The target is a RES family NAD+ phosphorylase from Paracoccaceae.

Target sequence: MPAVEAVADLRIWRILRASDLPRLMDGAHHPEGRFHHDGQPAFYCSPSPQAAGHAVAPYLRPGDGPRLLVPLRLTVAGLCDLRDPATLARLGLAGDETAVPWRPQRAAGLPATTWRASDAVRASGAPGMIYTARSAPDRWHLVLFAWNAGPGSAALAPAGPPRPFIAPG

Starting binder sequence: MSEEERRRKLERLAEQFWFNFEVVRDLYESRFSDDERFRLLYNNFNEILEDNGLPSISEEEFRRLYDRYMSQ

Modelled complex:
Amino acid sequence: MPAVEAVADLRIWRILRASDLPRLMDGAHHPEGRFHHDGQPAFYCSPSPQAAGHAVAPYLRPGDGPRLLVPLRLTVAGLCDLRDPATLARLGLAGDETAVPWRPQRAAGLPATTWRASDAVRASGAPGMIYTARSAPDRWHLVLFAWNAGPGSAALAPAGPPRPFIAPG
Amino acid sequence: MSEEERRRKLERLAEQFWFNFEVVRDLYESRFSDDERFRLLYNNFNEILEDNGLPSISEEEFRRLYDRYMSQ
Repeated sequence: MPAVEAVADLRIWRILRASDLPRLMDGAHHPEGRFHHDGQPAFYCSPSPQAAGHAVAPYLRPGDGPRLLVPLRLTVAGLCDLRDPATLARLGLAGDETAVPWRPQRAAGLPATTWRASDAVRASGAPGMIYTARSAPDRWHLVLFAWNAGPGSAALAPAGPPRPFIAPG
Repeated sequence: MSEEERRRKLERLAEQFWFNFEVVRDLYESRFSDDERFRLLYNNFNEILEDNGLPSISEEEFRRLYDRYMSQ
């Protein structure tokens, strides 16, 4: 019997390069990321501007051009909340898979341990998952695997204008 | 942080803020009145200051920045 997942109706945030704004709803551009591989769809987002800033910080480089902070409205049922021990047990997860640094594993030619978590959630049919930040367990983020694709997917829409973003110094 | 350091950091953030705003200026000018633009940008800029460890600035101080940069 599938677990009953809460309905979420949330304000969420994404930071992207201004040049990427026309593709806001496409999700991740690269074929691999923390919770996707082989070109799997993924839409990374955060519950606050501050959380979005923390998530993007490792990827900021001098000369990247301006970035924008975009508010979105998310309506979704059936997210897997990986903070919940019962959900972890149901998915066969230990609970620390999302905390393993994925980029060093990929640089070494190894599969990313984070993919065990996202692959399990994708296989369950959930449209996405909630996870904690690696070094700050009181911060959470979400990644969507299906959005704006009809029943069972997350509904995403703009919730206000894009805003200037400046990385915390 | 000294007051002098705070002022310099505020000025750097203001310059970067308006540089970044230029990519959405046409959108804001077409979609919002001047009063709406002021309020949206005032709130956004003060959130950036807080994220950078600076106290918020008043509407009067932000008005001076806004008028300077929006007239360019």

All structures and binding effects described here are computed, and only experiments could confirm them.

The first variant carries N52H, in the binder's second helix, where the asparagine hydrogen-bonds to the backbone of target G169. With this mutation, predicted binding improves. The histidine bonds to the backbone of target A167 instead and rests against P168, so the ring probably helps by combining a polar contact with packing. This variant becomes the running best.

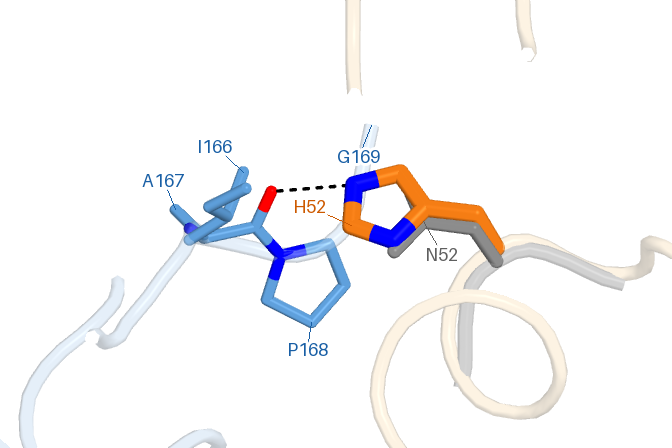
N52H beside target I166, A167, P168 and G169, with the old side chain gray, the new one orange and the target's residues blue. Only one of the repeated predictions is pictured each time, with dashes for its possible hydrogen bonds; the description keeps to bonds found in a majority of the models.

The next variant pairs F19H and V24Q in the first helix, where F19 grazes target P66 and V24 lies against target L68. If the pair goes ahead, the running best is predicted to remain by far the better binder. No reliable bound arrangement emerges, so the new contacts are unknown. A polar glutamine may be costly to bury against leucine, but neither mutation is tested alone. Both are dropped.

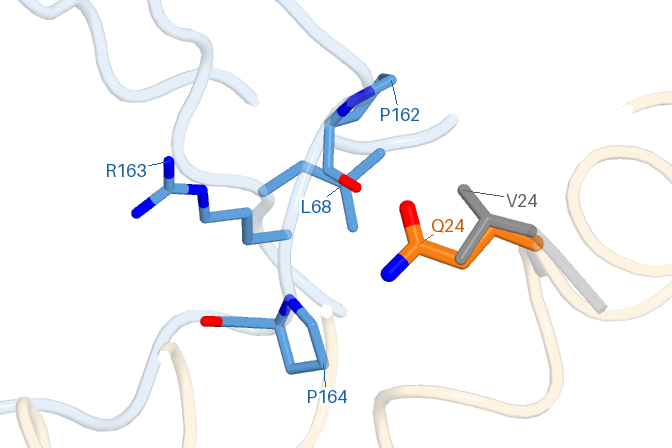
V24Q with target L68, P162, R163 and P164.

F19Y adds a hydroxyl to the binder ring that grazes target P66. This mutation is expected to leave the complex about as stable as before. The tyrosine finds no lasting partner on the target, which suggests a peripheral position, and F19 stays.

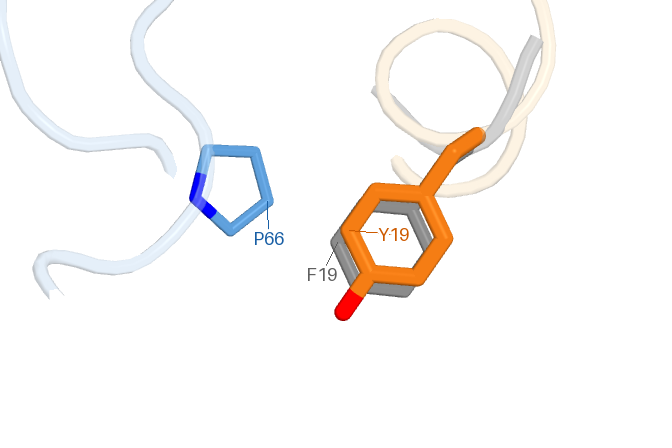
F19Y with target P66.

L27R replaces a first-helix leucine that sits against target P162. When it is introduced into the running best, modelled binding declines. Arginine still reaches P162, so lost contact is not the explanation. More likely, a charged group is a poor match for the nonpolar proline ring. L27 is retained.

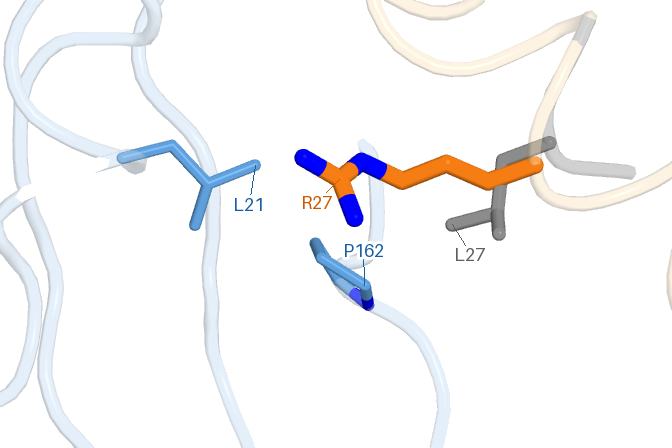
L27R with target L21 and P162.

N44S shortens a second-helix side chain that leans on target R163. With the running best as the baseline, it keeps predicted affinity about level. Serine only brushes R163, implying that the asparagine's contact contributes little. The mutation is not kept.

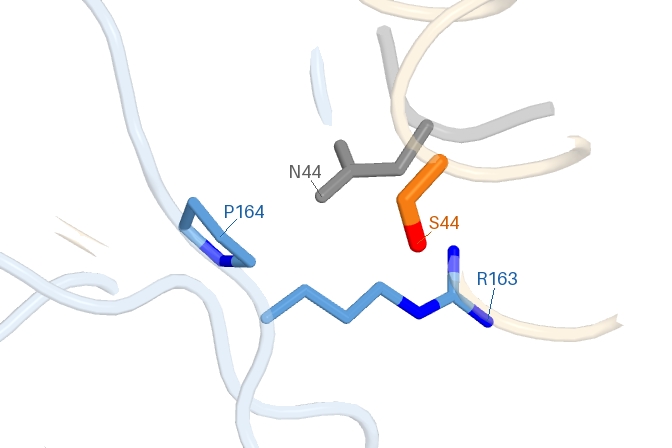
N44S with target R163 and P164.

Another variant combines E22N, at a first-helix position with no stable target contact, and N44Y, at the position beside target R163. For this pair, computed binding improves. N22 remains unengaged, Y44 lies against R163, and binder H52 gains packing with target G169. Tyrosine may offer the arginine a broader surface, though removing the charge at binder position 22 could also matter. Both mutations enter the running best.

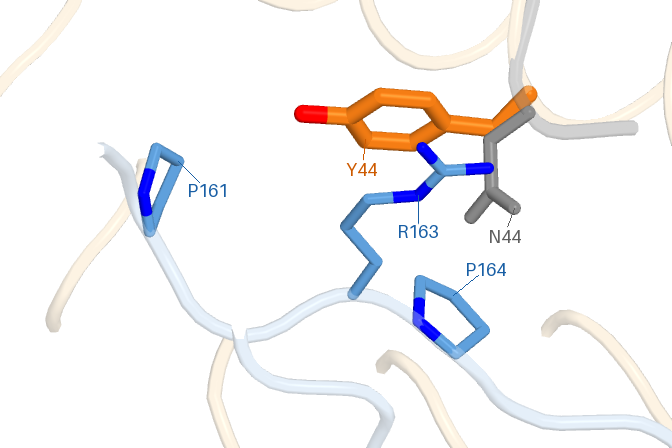
N44Y with target P161, R163 and P164.

V23A trims a first-helix valine that touches target A18, P66 and L68. If it goes ahead, the running best is expected to be outperformed. Alanine keeps only the P66 contact. Elsewhere, binder F19 gains packing against target G65 and binder D51 against target Q50, while binder L13 loses target I166. The smaller side chain plausibly lets the binder settle into a better overall fit, even as it touches less itself. V23A is carried forward.

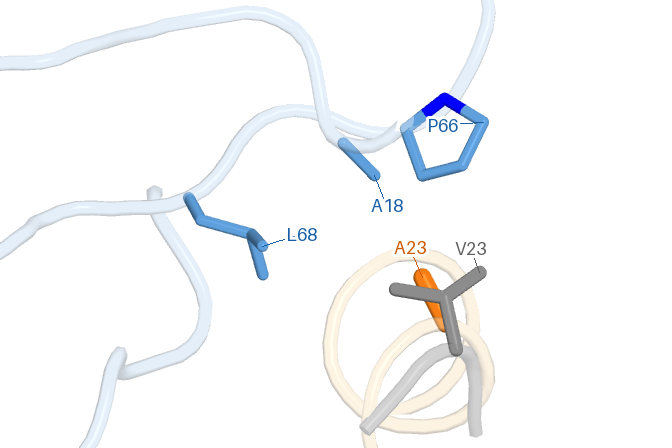
V23A with target A18, P66 and L68.

Y44Q exchanges the binder tyrosine lying against target R163 for a flexible amide. The strength of the complex is predicted to be essentially unchanged. Glutamine also packs against R163, so an aromatic ring appears unnecessary here, and sufficient reach may be all that is useful. Y44 remains.

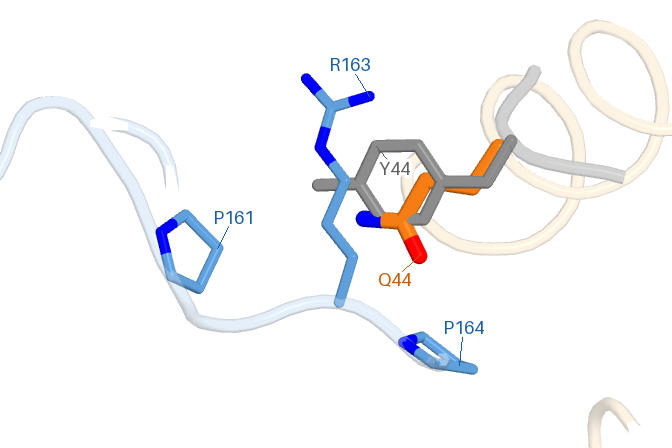
Y44Q with target P161, R163 and P164.

Q16R alters a first-helix glutamine that rests on target I166. When it is introduced into the running best, predicted binding holds steady. Arginine makes only glancing contact with target I166 and A167, which suggests that close packing at this position matters little. The variant is set aside.

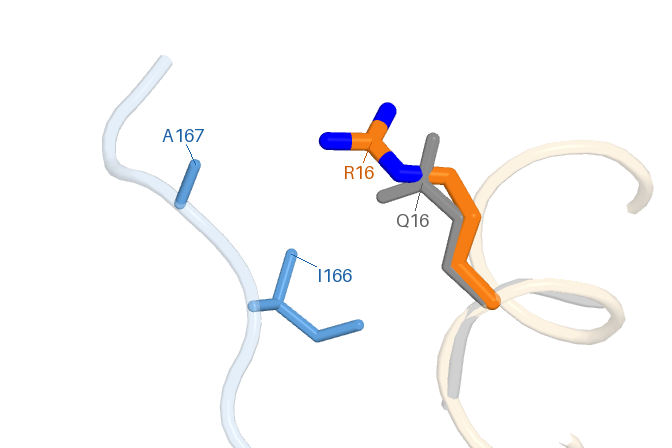
Q16R with target I166 and A167.

N20T and F32L come together. N20, in the first helix, packs against target P66 and P164 and hydrogen-bonds to the backbone of R67 and F165, while F32, in a binder loop, lies on target P161. Relative to the running best, the pair lowers computed affinity. Threonine keeps the packing but neither hydrogen bond, and leucine scarcely reaches P161. Binder F19 also loses target G65, binder A23 loses target P66, and binder D51 loses its hydrogen bond to target Q50. An asparagine amide can both donate to and accept from a backbone, so its removal is a likely cause, although the smaller loop residue may share the blame. Neither mutation is kept.

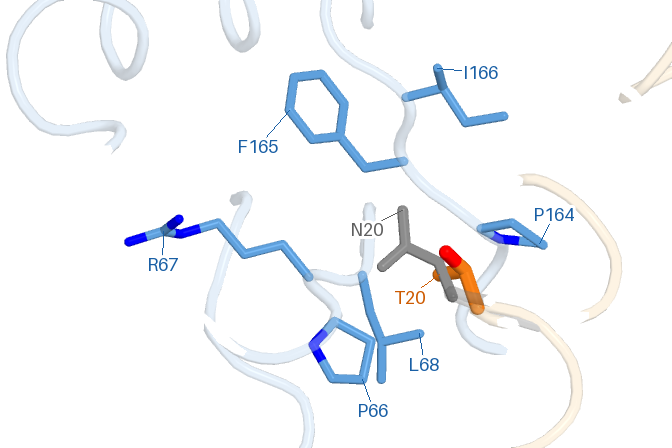
N20T with target P66, R67, L68, P164, F165 and I166.

F21H and L27M change first-helix residues that contact target P164 and P162, respectively. As for this pair, modelled binding is about the same. Both new side chains keep those contacts, binder L13 and F17 pick up target I166, and binder D51 loses its packing against target Q50. Another flat ring and another nonpolar chain seem to be adequate substitutes, though opposing effects could be cancelling. The running best stands.

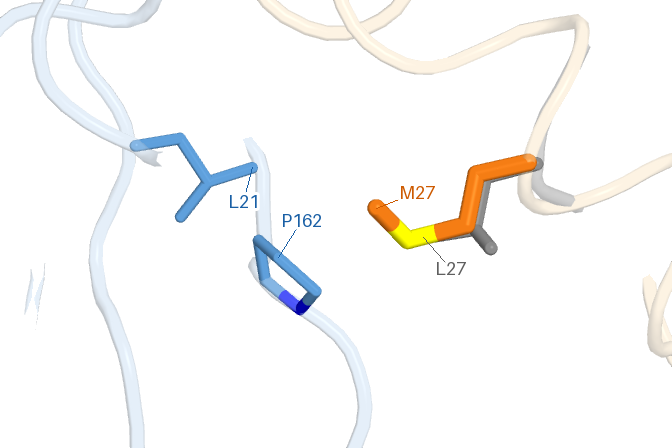
L27M with target L21 and P162.

Y28N replaces a first-helix tyrosine that lies against target P161 and hydrogen-bonds to the backbone of P162. If this mutation is made, the running best is expected to stay the better binder. Asparagine holds no consistent contact with the target, and packing is also lost between binder L27 and target P162 and between binder D51 and target Q50. The short amide apparently cannot span the gap that tyrosine bridges with its ring and hydroxyl. Y28 stays.

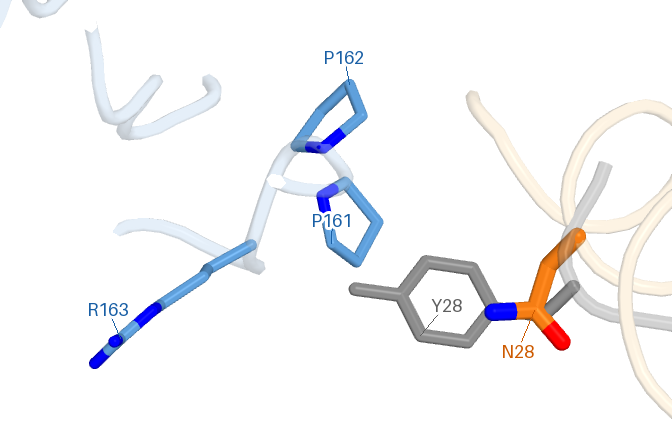
Y28N with target P161, P162 and R163.

F19Y returns, this time with R64K. Binder F19 now packs against target G65 and P66, whereas R64, in the binder's third helix, has no regular target partner. Together they are expected to leave the strength of the complex much as it is. Tyrosine keeps both contacts and lysine gains none, as might be anticipated for such conservative exchanges. Neither is adopted.

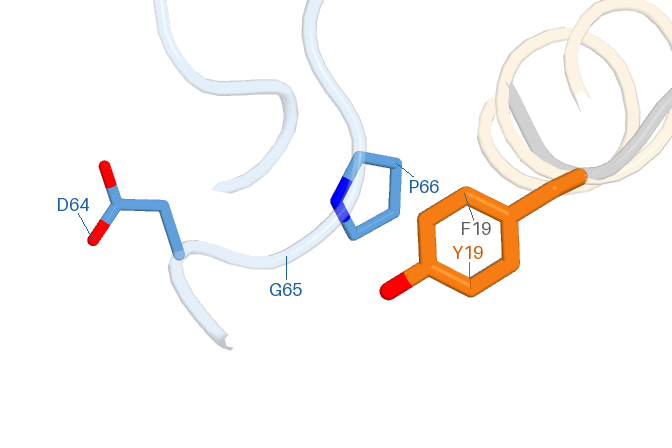
F19Y with target D64, G65 and P66.

F17V puts a small branched side chain in place of a first-helix ring that rests on target P164. When it is introduced, predicted binding declines. Valine nevertheless touches both P164 and I166 of the target, and binder Y44 also reaches P164, so the contacts alone do not explain the result. Valine may fill the space less completely, and it is generally less favorable in a helix. F17 is retained.

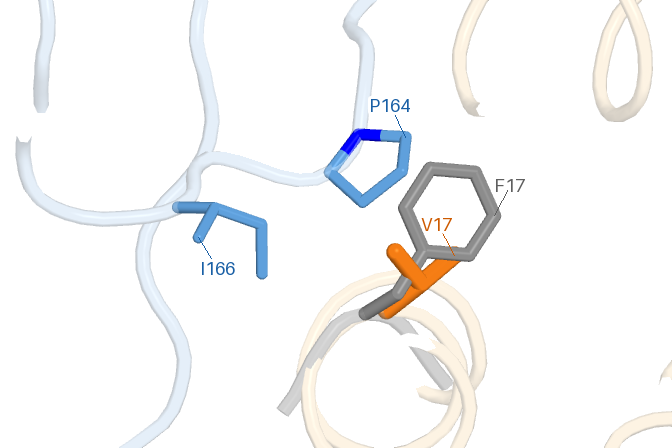
F17V with target P164 and I166.

N20L and Y44E change the binder asparagine bonded to the backbone of target R67 and F165 and the binder tyrosine beside target R163. With the running best as the baseline, they lower predicted affinity sharply. The binder can no longer be placed on the target with confidence. Leucine's side chain cannot form the asparagine's hydrogen bonds, an explanation consistent with the N20T variant, but the glutamate's share is unknown. Both are discarded.

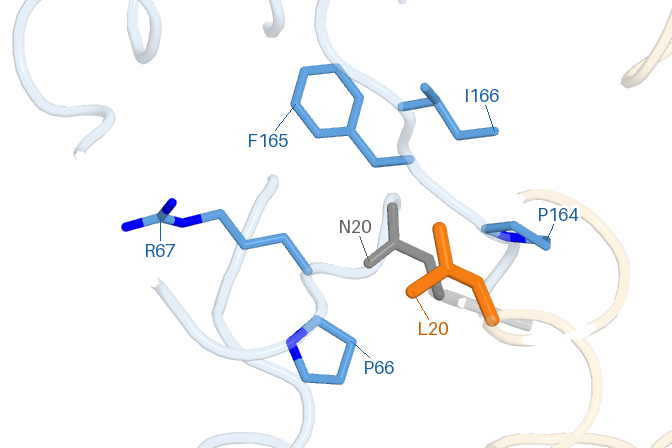
N20L with target P66, R67, P164, F165 and I166.

A23K puts a long, charged side chain where the binder's alanine touches target P66. With this mutation, computed binding suffers greatly. Lysine contacts target A18 as well as P66, while binder D51 loses both its hydrogen bond and its packing with target Q50. Since alanine also outperforms valine here, bulk probably shifts the binder out of its preferred seat, and burying a charge may add to the cost. A23 stays.

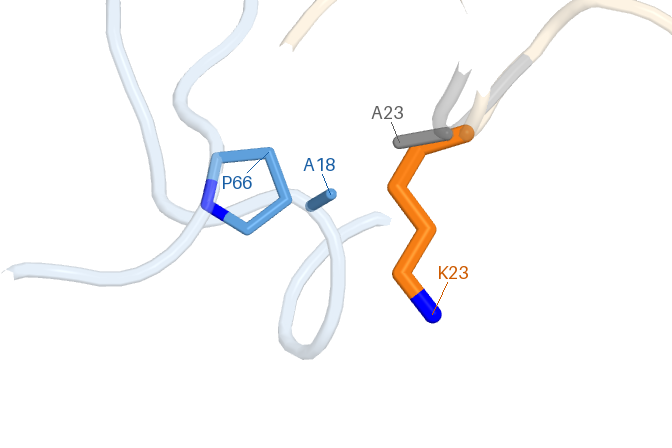
A23K with target A18 and P66.

The best design overall carries E22N, V23A, N44Y and N52H. It is predicted to bind far better than the starting design, with a confidently modelled interface.

Final binder sequence: MSEEERRRKLERLAEQFWFNFNAVRDLYESRFSDDERFRLLYNYFNEILEDHGLPSISEEEFRRLYDRYMSQ

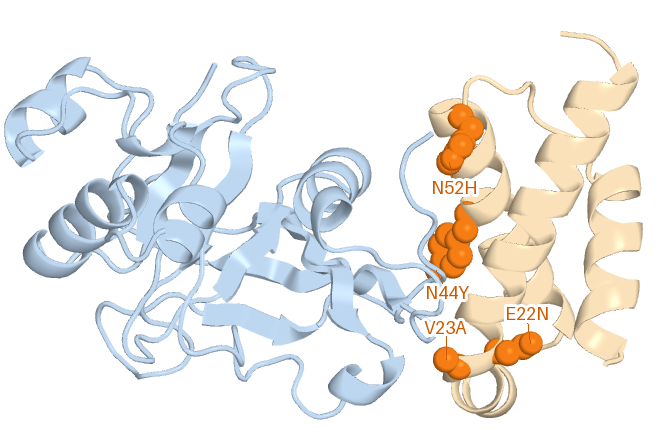
The whole final complex, with the target pale blue, the binder pale orange and the side chains that differ from the start shown as orange spheres.

The predictions favor a binder that covers the target's proline-rich loop from P161 to G169 with rings and nonpolar side chains while hydrogen-bonding to its backbone. In the binder's first helix, this means a large ring at 17, tyrosine at 28, a nonpolar chain at 27 and a small alanine at 23. Asparagine at 20, valine at 24 and the loop phenylalanine at 32 also look worth preserving, though their evidence comes only from paired mutations. In the second helix, histidine is favored at 52, and tyrosine or glutamine serves at 44, beside target R163. Binder E47 forms a salt bridge with that arginine, I48 covers target I166 and D51 bonds to target Q50, but none of these is varied.

Binder positions 16, 19 and 21 tolerate some substitution. The changes to avoid, on these predictions, are bulk or positive charge at 23, arginine at 27, smaller side chains at 17 and 28, and probably a polar residue at 24 or any loss of the backbone hydrogen bonds made from 20.